# Side-chain swaps in a minibinder against aminoglycoside phosphotransferase

The target is an aminoglycoside phosphotransferase from Actinomycetes.

Target sequence: MHPQLALALEPVLRDLRATGGPLPRVVPSDWPGDGGVAGAMLWHSDGSGSGISVVLDRPAAEQVAHVTDVVHDWVVEELWGTAPTNWPPCPGHPESHPLEVRRSGDAVEWVCPADGTAVRRVGDLG

Starting binder sequence: MVELAEAKDRGEPYWALLYPDGGRTRLRLFPPEMLPEAIREMRRKAREAGLPNPEISPRFLEEQ

Co-folded model of the target and the binder:
């Protein structure tokens, strides 16, 4: 796997491990077909998958924010129909809505969508 | 644009769904037996993006 993609993936994968969420099977892939982009597939348990990529040599926060958004969508799809999809649970509203990812400068954070409060940095749920 | 097309990944056939999100193209792959799921997801992504629902193309009809 390209190192920039691996580094961009690590924070959200760390959060999934810490919270007991489902982990994608991550397989490097040239699906983007572009020399300026590094790609992989995130495979679901049903054999379907989602493409994930980073534009190379962009700021780390941009790469982490994008990758976190893609993995979050993957988690929702993986849980759909079998478990609650409110991952990560908002501590103040654990049955209402999940946290959402937001970039603020060089920080990438899980935020409560109801009040805009940053709860944790992505990678720090554990 | 939302598009469903044939693709291969590591020599294996898939249905590839391409759709726009945040100024990027995203990809979903579905194994051959999941064409109904792929079509449903294609229509959902078009609706979520505010795009017209795609019609079933002659390409999809020929492969069903």
């Amino acid at each position: 796997m390209h190192p920039q993609l691996a580094l961009a993936l690590e924070p959200v994968l760390r959060d999934l491990r810490a919270t007991g969420g489902p982990l994608p099977r991550v397989v490097p892939s040239d699906w983007p077909g572009d020399g300026g982009v590094a790609g992989a597939m995130l495979w679901h348990s049903d054999g379907s998958g989602s493409g994930i990529s980073v534009v190379l040599d962009r700021p780390a926060a941009e790469q982490v924010a994008h990758v976190t958004d893609v993995v979050h969508d993957w988690v929702v799809e993986e849980l759909w129909g079998t478990a609650p999809t409110n991952w990560p649970p908002c501590p103040g509203h654990p049955e209402s809505h999940p946290l959402e990812v937001r970039r603020s400068g060089d920080a990438v954070e899980w935020v409560c969508p109801a009040d805009g409060t940053a709860v944790r940095r992505v990678g720090d749920l554990g | 644009m939302v598009e469903l097309a044939e693709a291969k990944d590591r020599g294996e056939p898939y249905w590839a769904l391409l759709y726009p999100d945040g100024g990027r193209t995203r990809l979903r792959l579905f194994p051959p037996e999941m064409l109904p799921e792929a079509i449903r997801e294609m229509r959902r992504k078009a609706r979520e993006a505010g795009l017209p629902n795609p019609e079933i193309s002659p390409r999809f009809l020929e492969e069903q």

Every structure and outcome here comes from prediction rather than measurement.

## Trial 1

Is the binder swap Glu33Arg tolerated without loss of affinity?

Result: Yes, and predicted affinity even improves. In this loop, Glu33 has no lasting contact, whereas arginine hydrogen-bonds to the backbone of target Asp46. The variant replaces the starting binder as the reference, the best design so far, on which each new swap is made.

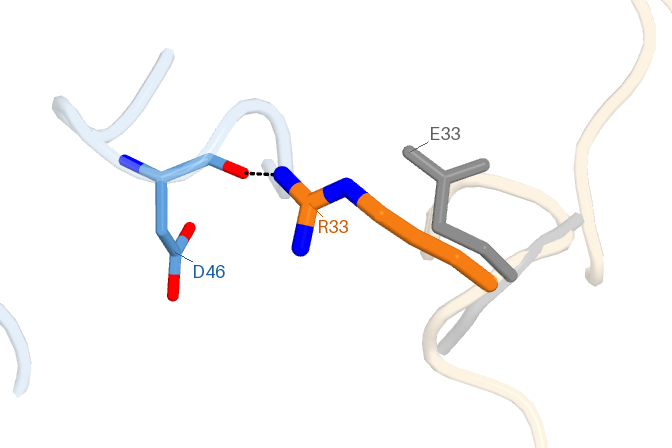
Glu33Arg beside target Asp46, with the old side chain gray, the new one orange and target residues blue. In every panel, a dashed line is a polar contact in that particular model; the text follows the consensus of the predictions, so the two can differ.

## Trial 2

How should Leu29Trp rank against the reference in binding?

Result: Far below it, by prediction. Leu29, in the binder's third strand, rests against target Met41 and Trp43 and forms a backbone hydrogen bond with target Gly49. With tryptophan the binder cannot be placed reliably, perhaps because the double ring is too bulky.

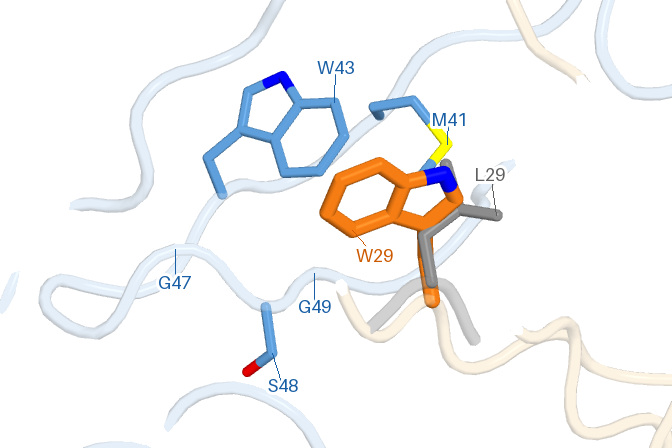
Leu29Trp with target Met41, Trp43 and Gly49.

## Trial 3

I only have budget for variants that improve binding. Does Arg24Tyr qualify?

Result: It doesn't; predicted binding falls sharply. Arg24, also in the third strand, lies against target His66 and hydrogen-bonds to it. The tyrosine variant gives no dependable model of the complex, so a stiff, neutral ring may be a poor substitute for flexible, positive arginine.

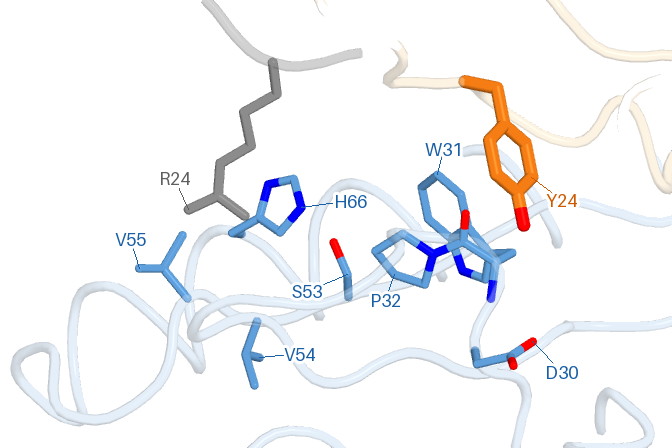
Arg24Tyr overlaid on the reference pose, with target Trp31, Val54 and His66.

## Trial 4

Could you tell me whether Arg10Ile tends to improve or spoil binding?

Result: It is predicted to spoil it badly. Arg10, in a binder loop, only grazes target Val27, and isoleucine makes no persistent contact. These contacts do not explain so large a loss.

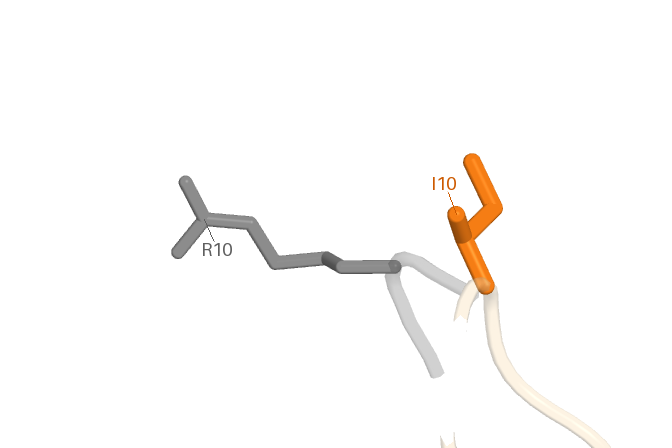
Arg10Ile with the old binder overlaid on the new pose and no target residue near enough to draw.

## Trial 5

Can the binder take Arg28Asn without losing affinity?

Result: No, much of the predicted affinity is lost. From the third strand, Arg28 hydrogen-bonds to the target's Gly49 backbone and to Ser50, which it also leans on. Asparagine leaves the binder's placement uncertain and may be too short to keep these contacts.

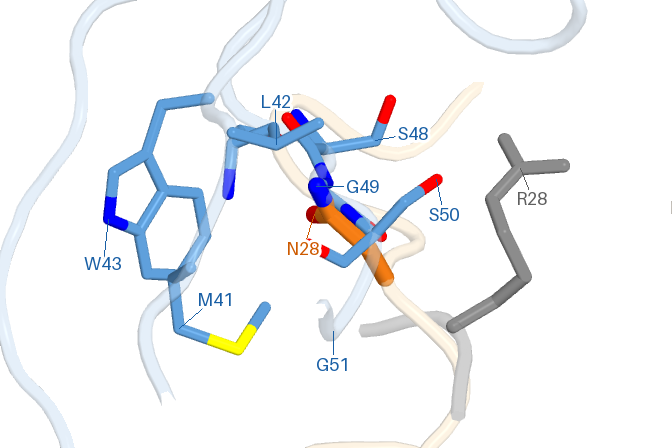
Arg28Asn overlaid on the reference pose, with target Gly49 and Ser50.

## Trial 6

Where does Leu27Ser rank against the reference?

Result: Far below it in modelled binding. Leu27, in the third strand, sits against target Trp31 and pairs its backbone with target Gly51. Serine keeps neither contact, making a backbone hydrogen bond to target Ser50 instead. Binder Arg24 stops packing against target His66, while binder Asp9 reaches target Ser29, suggesting that the binder shifts without its hydrophobic anchor.

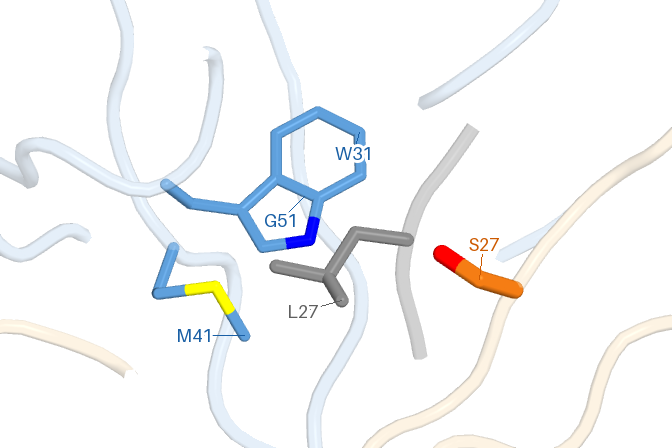
Leu27Ser with target Trp31, Met41 and Gly51.

## Trial 7

If I can only afford improvements, does Leu27Gln qualify?

Result: It doesn't; computed binding drops steeply. Leucine's packing and backbone pairing give way to glancing contact with target Trp31 and Gly49 through Gly51, and binder Arg24 loses its hold on target His66. Glutamine is longer than serine, so polarity is the likelier shared problem.

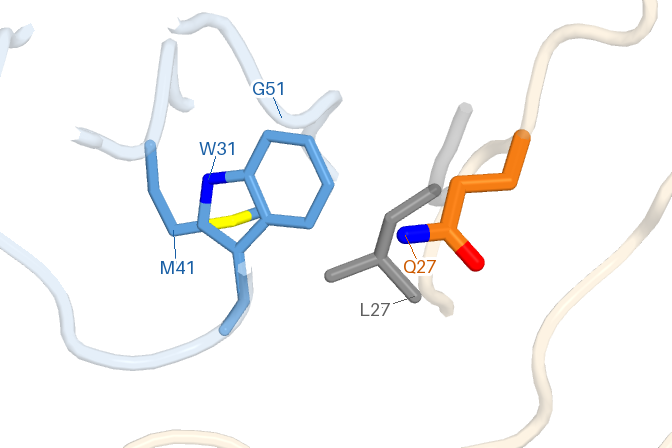
Leu27Gln with target Trp31, Met41 and Gly51.

## Trial 8

Would you say Leu29Glu improves or spoils binding?

Result: It is expected to spoil it severely. Leucine's fit against target Met41 and Trp43 is replaced by no reliable bound arrangement. Burying a negative charge against these nonpolar side chains is probably costly.

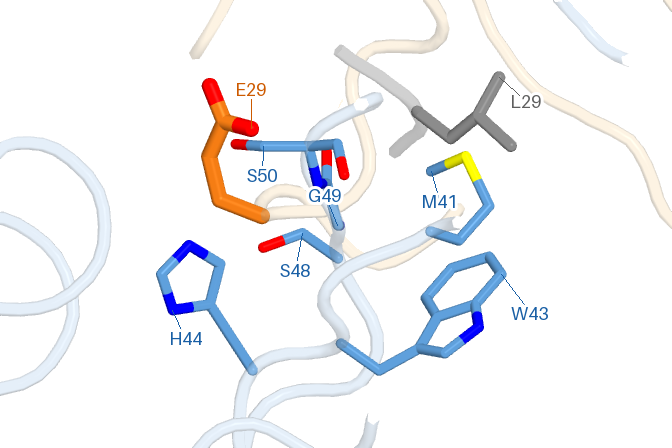
Leu29Glu overlaid on the reference pose, with target Met41, Trp43 and Gly49.

## Trial 9

Is Leu29Phe tolerated without loss of affinity?

Result: No, the predicted loss is large. Phenylalanine keeps leucine's contacts and adds target Trp31 and Gly51. However, binder Arg24 no longer packs against target His66, and binder Arg26 loses its salt bridge to target Asp73. The ring may gain local contact by displacing the rest of the strand.

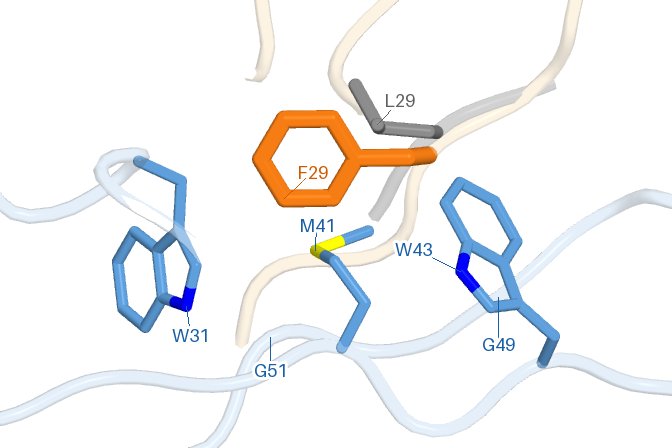
Leu29Phe with target Trp31, Met41, Trp43, Gly49 and Gly51.

## Trial 10

How does Leu27Ile rank against the reference?

Result: Below it in predicted binding. Isoleucine keeps the packing against target Trp31 and the backbone bond to target Gly51, so the contacts leave the decline unexplained. Branching closer to the backbone may fit less well.

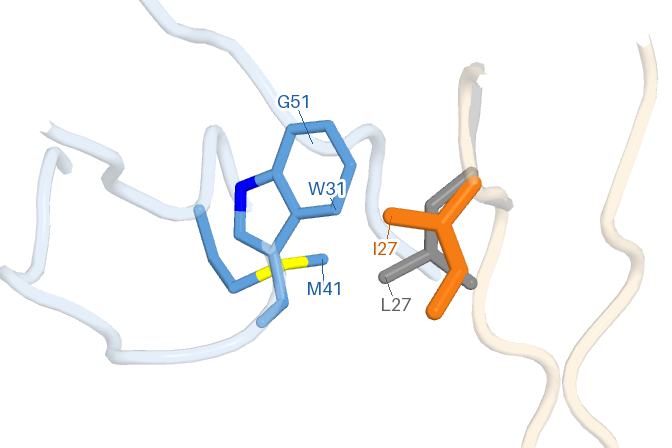
Leu27Ile with target Trp31, Met41 and Gly51.

## Trial 11

My budget covers only gains in binding. Does Arg33Lys qualify?

Result: It doesn't; predicted binding is about flat, and Arg33 stays. Lysine loses the hydrogen bond to target Asp46 and finds no stable partner. The earlier gain here may therefore owe more to replacing glutamate's negative charge near that aspartate than to the bond.

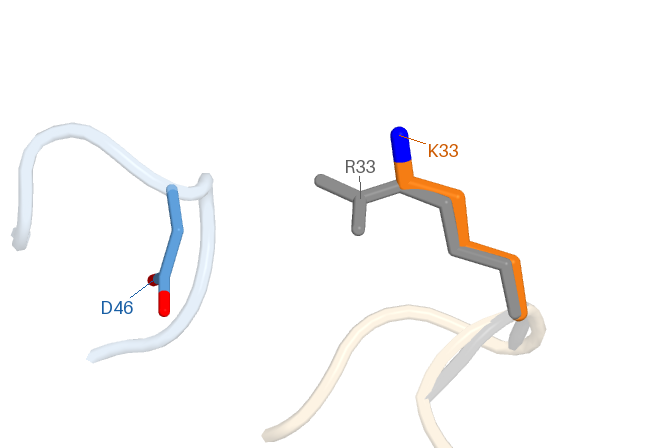
Arg33Lys beside target Asp46.

## Trial 12

Could you let me know whether Asp21Lys tends to improve or spoil binding?

Result: It is predicted to improve it, and Lys21 joins the reference. Asp21, in the binder's second strand, sits near the similarly negative target Asp69. Lysine forms salt bridges with target Asp69 and Asp73, and binder Leu27 gains packing against target Gly51. Either change may help in this particular design.

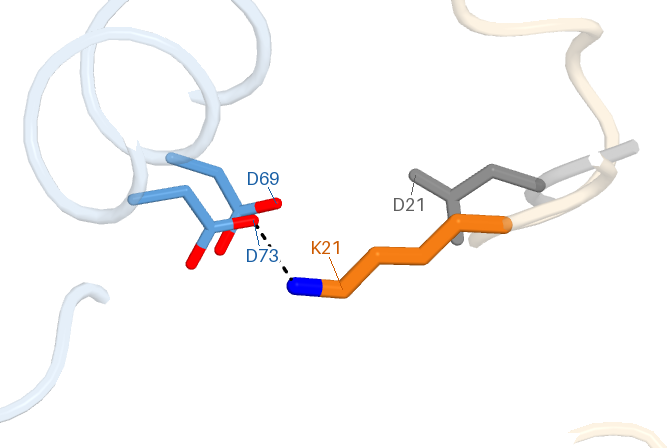
Asp21Lys with target Asp69 and Asp73.

## Trial 13

Does the binder tolerate Leu27Met?

Result: Yes, with predicted affinity about unchanged, so Leu27 stays. Methionine keeps the target Trp31 contact and the backbone pairing, and packs against target Met41 in place of Gly51. A flexible hydrophobic chain seems to serve as well as leucine.

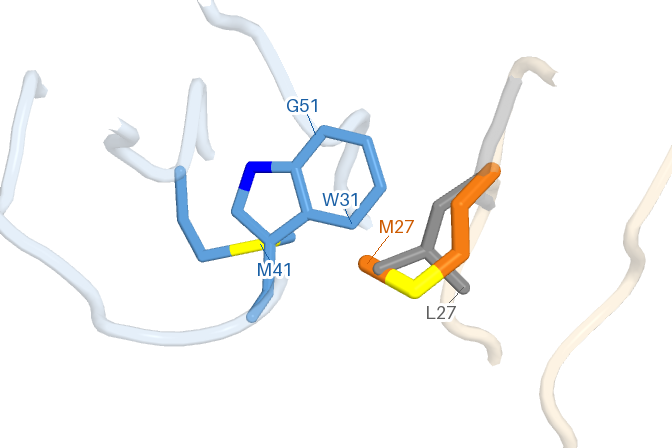
Leu27Met with target Trp31, Met41 and Gly51.

## Trial 14

Where should Glu41Lys be ranked against the reference?

Result: Roughly level in computed binding, so Glu41 stays. In the binder's first helix, the swap turns a like-charge approach to target Glu77 into a salt bridge. The contacts do not explain why this brings no gain.

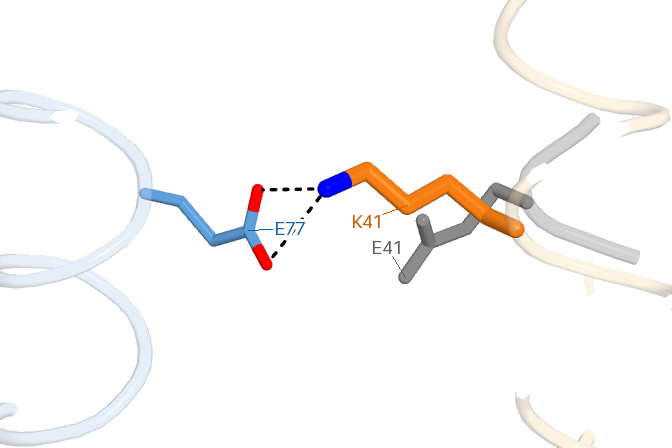
Glu41Lys beside target Glu77.

## Trial 15

I can only pay for stronger binders. Does Glu63Phe qualify?

Result: It qualifies; predicted binding goes up, and Phe63 enters the reference. Glu63, in the binder's fourth strand, has no regular target partner, whereas phenylalanine settles against target Trp31. Binder Gln64 also gains backbone hydrogen bonding to target Asp30, although binder Asp9 leaves target Trp43. Aromatic packing plausibly secures this end of the chain.

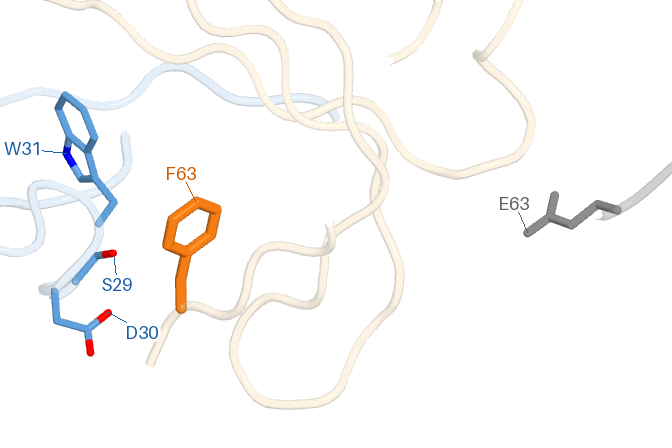
Glu63Phe with the old binder overlaid on the new pose, beside target Ser29, Asp30 and Trp31.

## Trial 16

Would you tell me whether Lys21Glu improves or spoils binding?

Result: By prediction it seems to do neither, and Lys21 stays. Salt bridges to target Asp69 and Asp73 become like-charge approaches. Binder Arg26 also loses its bridge to target Asp69, while binder Arg24 gains a hydrogen bond to target His66. Charge pairing alone thus cannot explain position 21; the added Phe63 might make it less important, but that is untested.

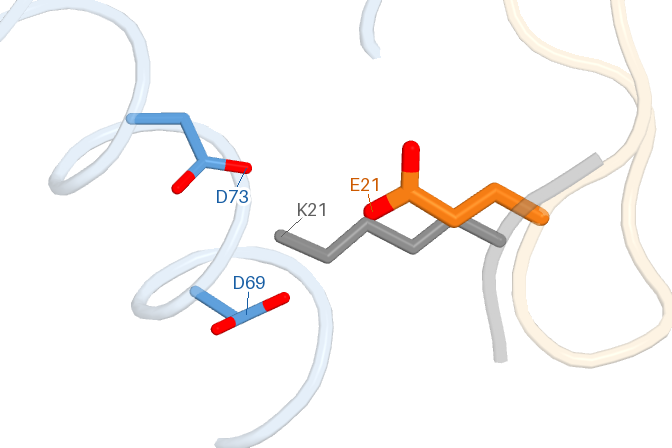
Lys21Glu with target Asp69 and Asp73.

## Which design ranks highest?

The best design carries Glu33Arg, Asp21Lys and Glu63Phe. Its predicted binding is far better than the starting binder's, and its interface is modelled with confidence.

Final sequence: MVELAEAKDRGEPYWALLYPKGGRTRLRLFPPRMLPEAIREMRRKAREAGLPNPEISPRFLEFQ

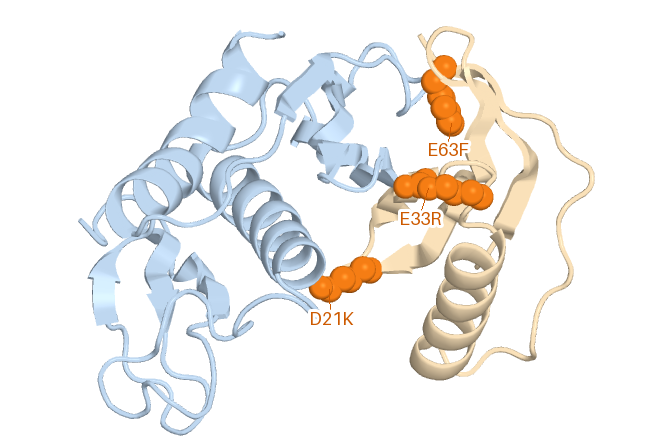
The whole final complex, with the target pale blue, the binder pale orange and side chains that differ from the start as orange spheres.

## What does this target want from a binder?

The predictions favor a binder strand that pairs its backbone with target Gly49 and Gly51 and sets hydrophobic side chains against target Trp31, Met41 and Trp43. That means leucine at binder position 29 and leucine or methionine at 27, with phenylalanine at 63 adding packing against target Trp31.

Around this core, they favor keeping binder Arg24 by target Glu62 and His66, binder Arg28 by target Gly49, Ser50 and Glu77, and, for unclear reasons, binder Arg10. Arginine or lysine suits binder position 33. Lysine beats aspartate at 21, though glutamate does about as well as lysine in the final design.

They argue against aromatic or acidic residues at binder position 29, and polar residues or isoleucine at 27. They also caution against trusting added contacts alone: a new salt bridge can change little, and extra packing can come with losses elsewhere.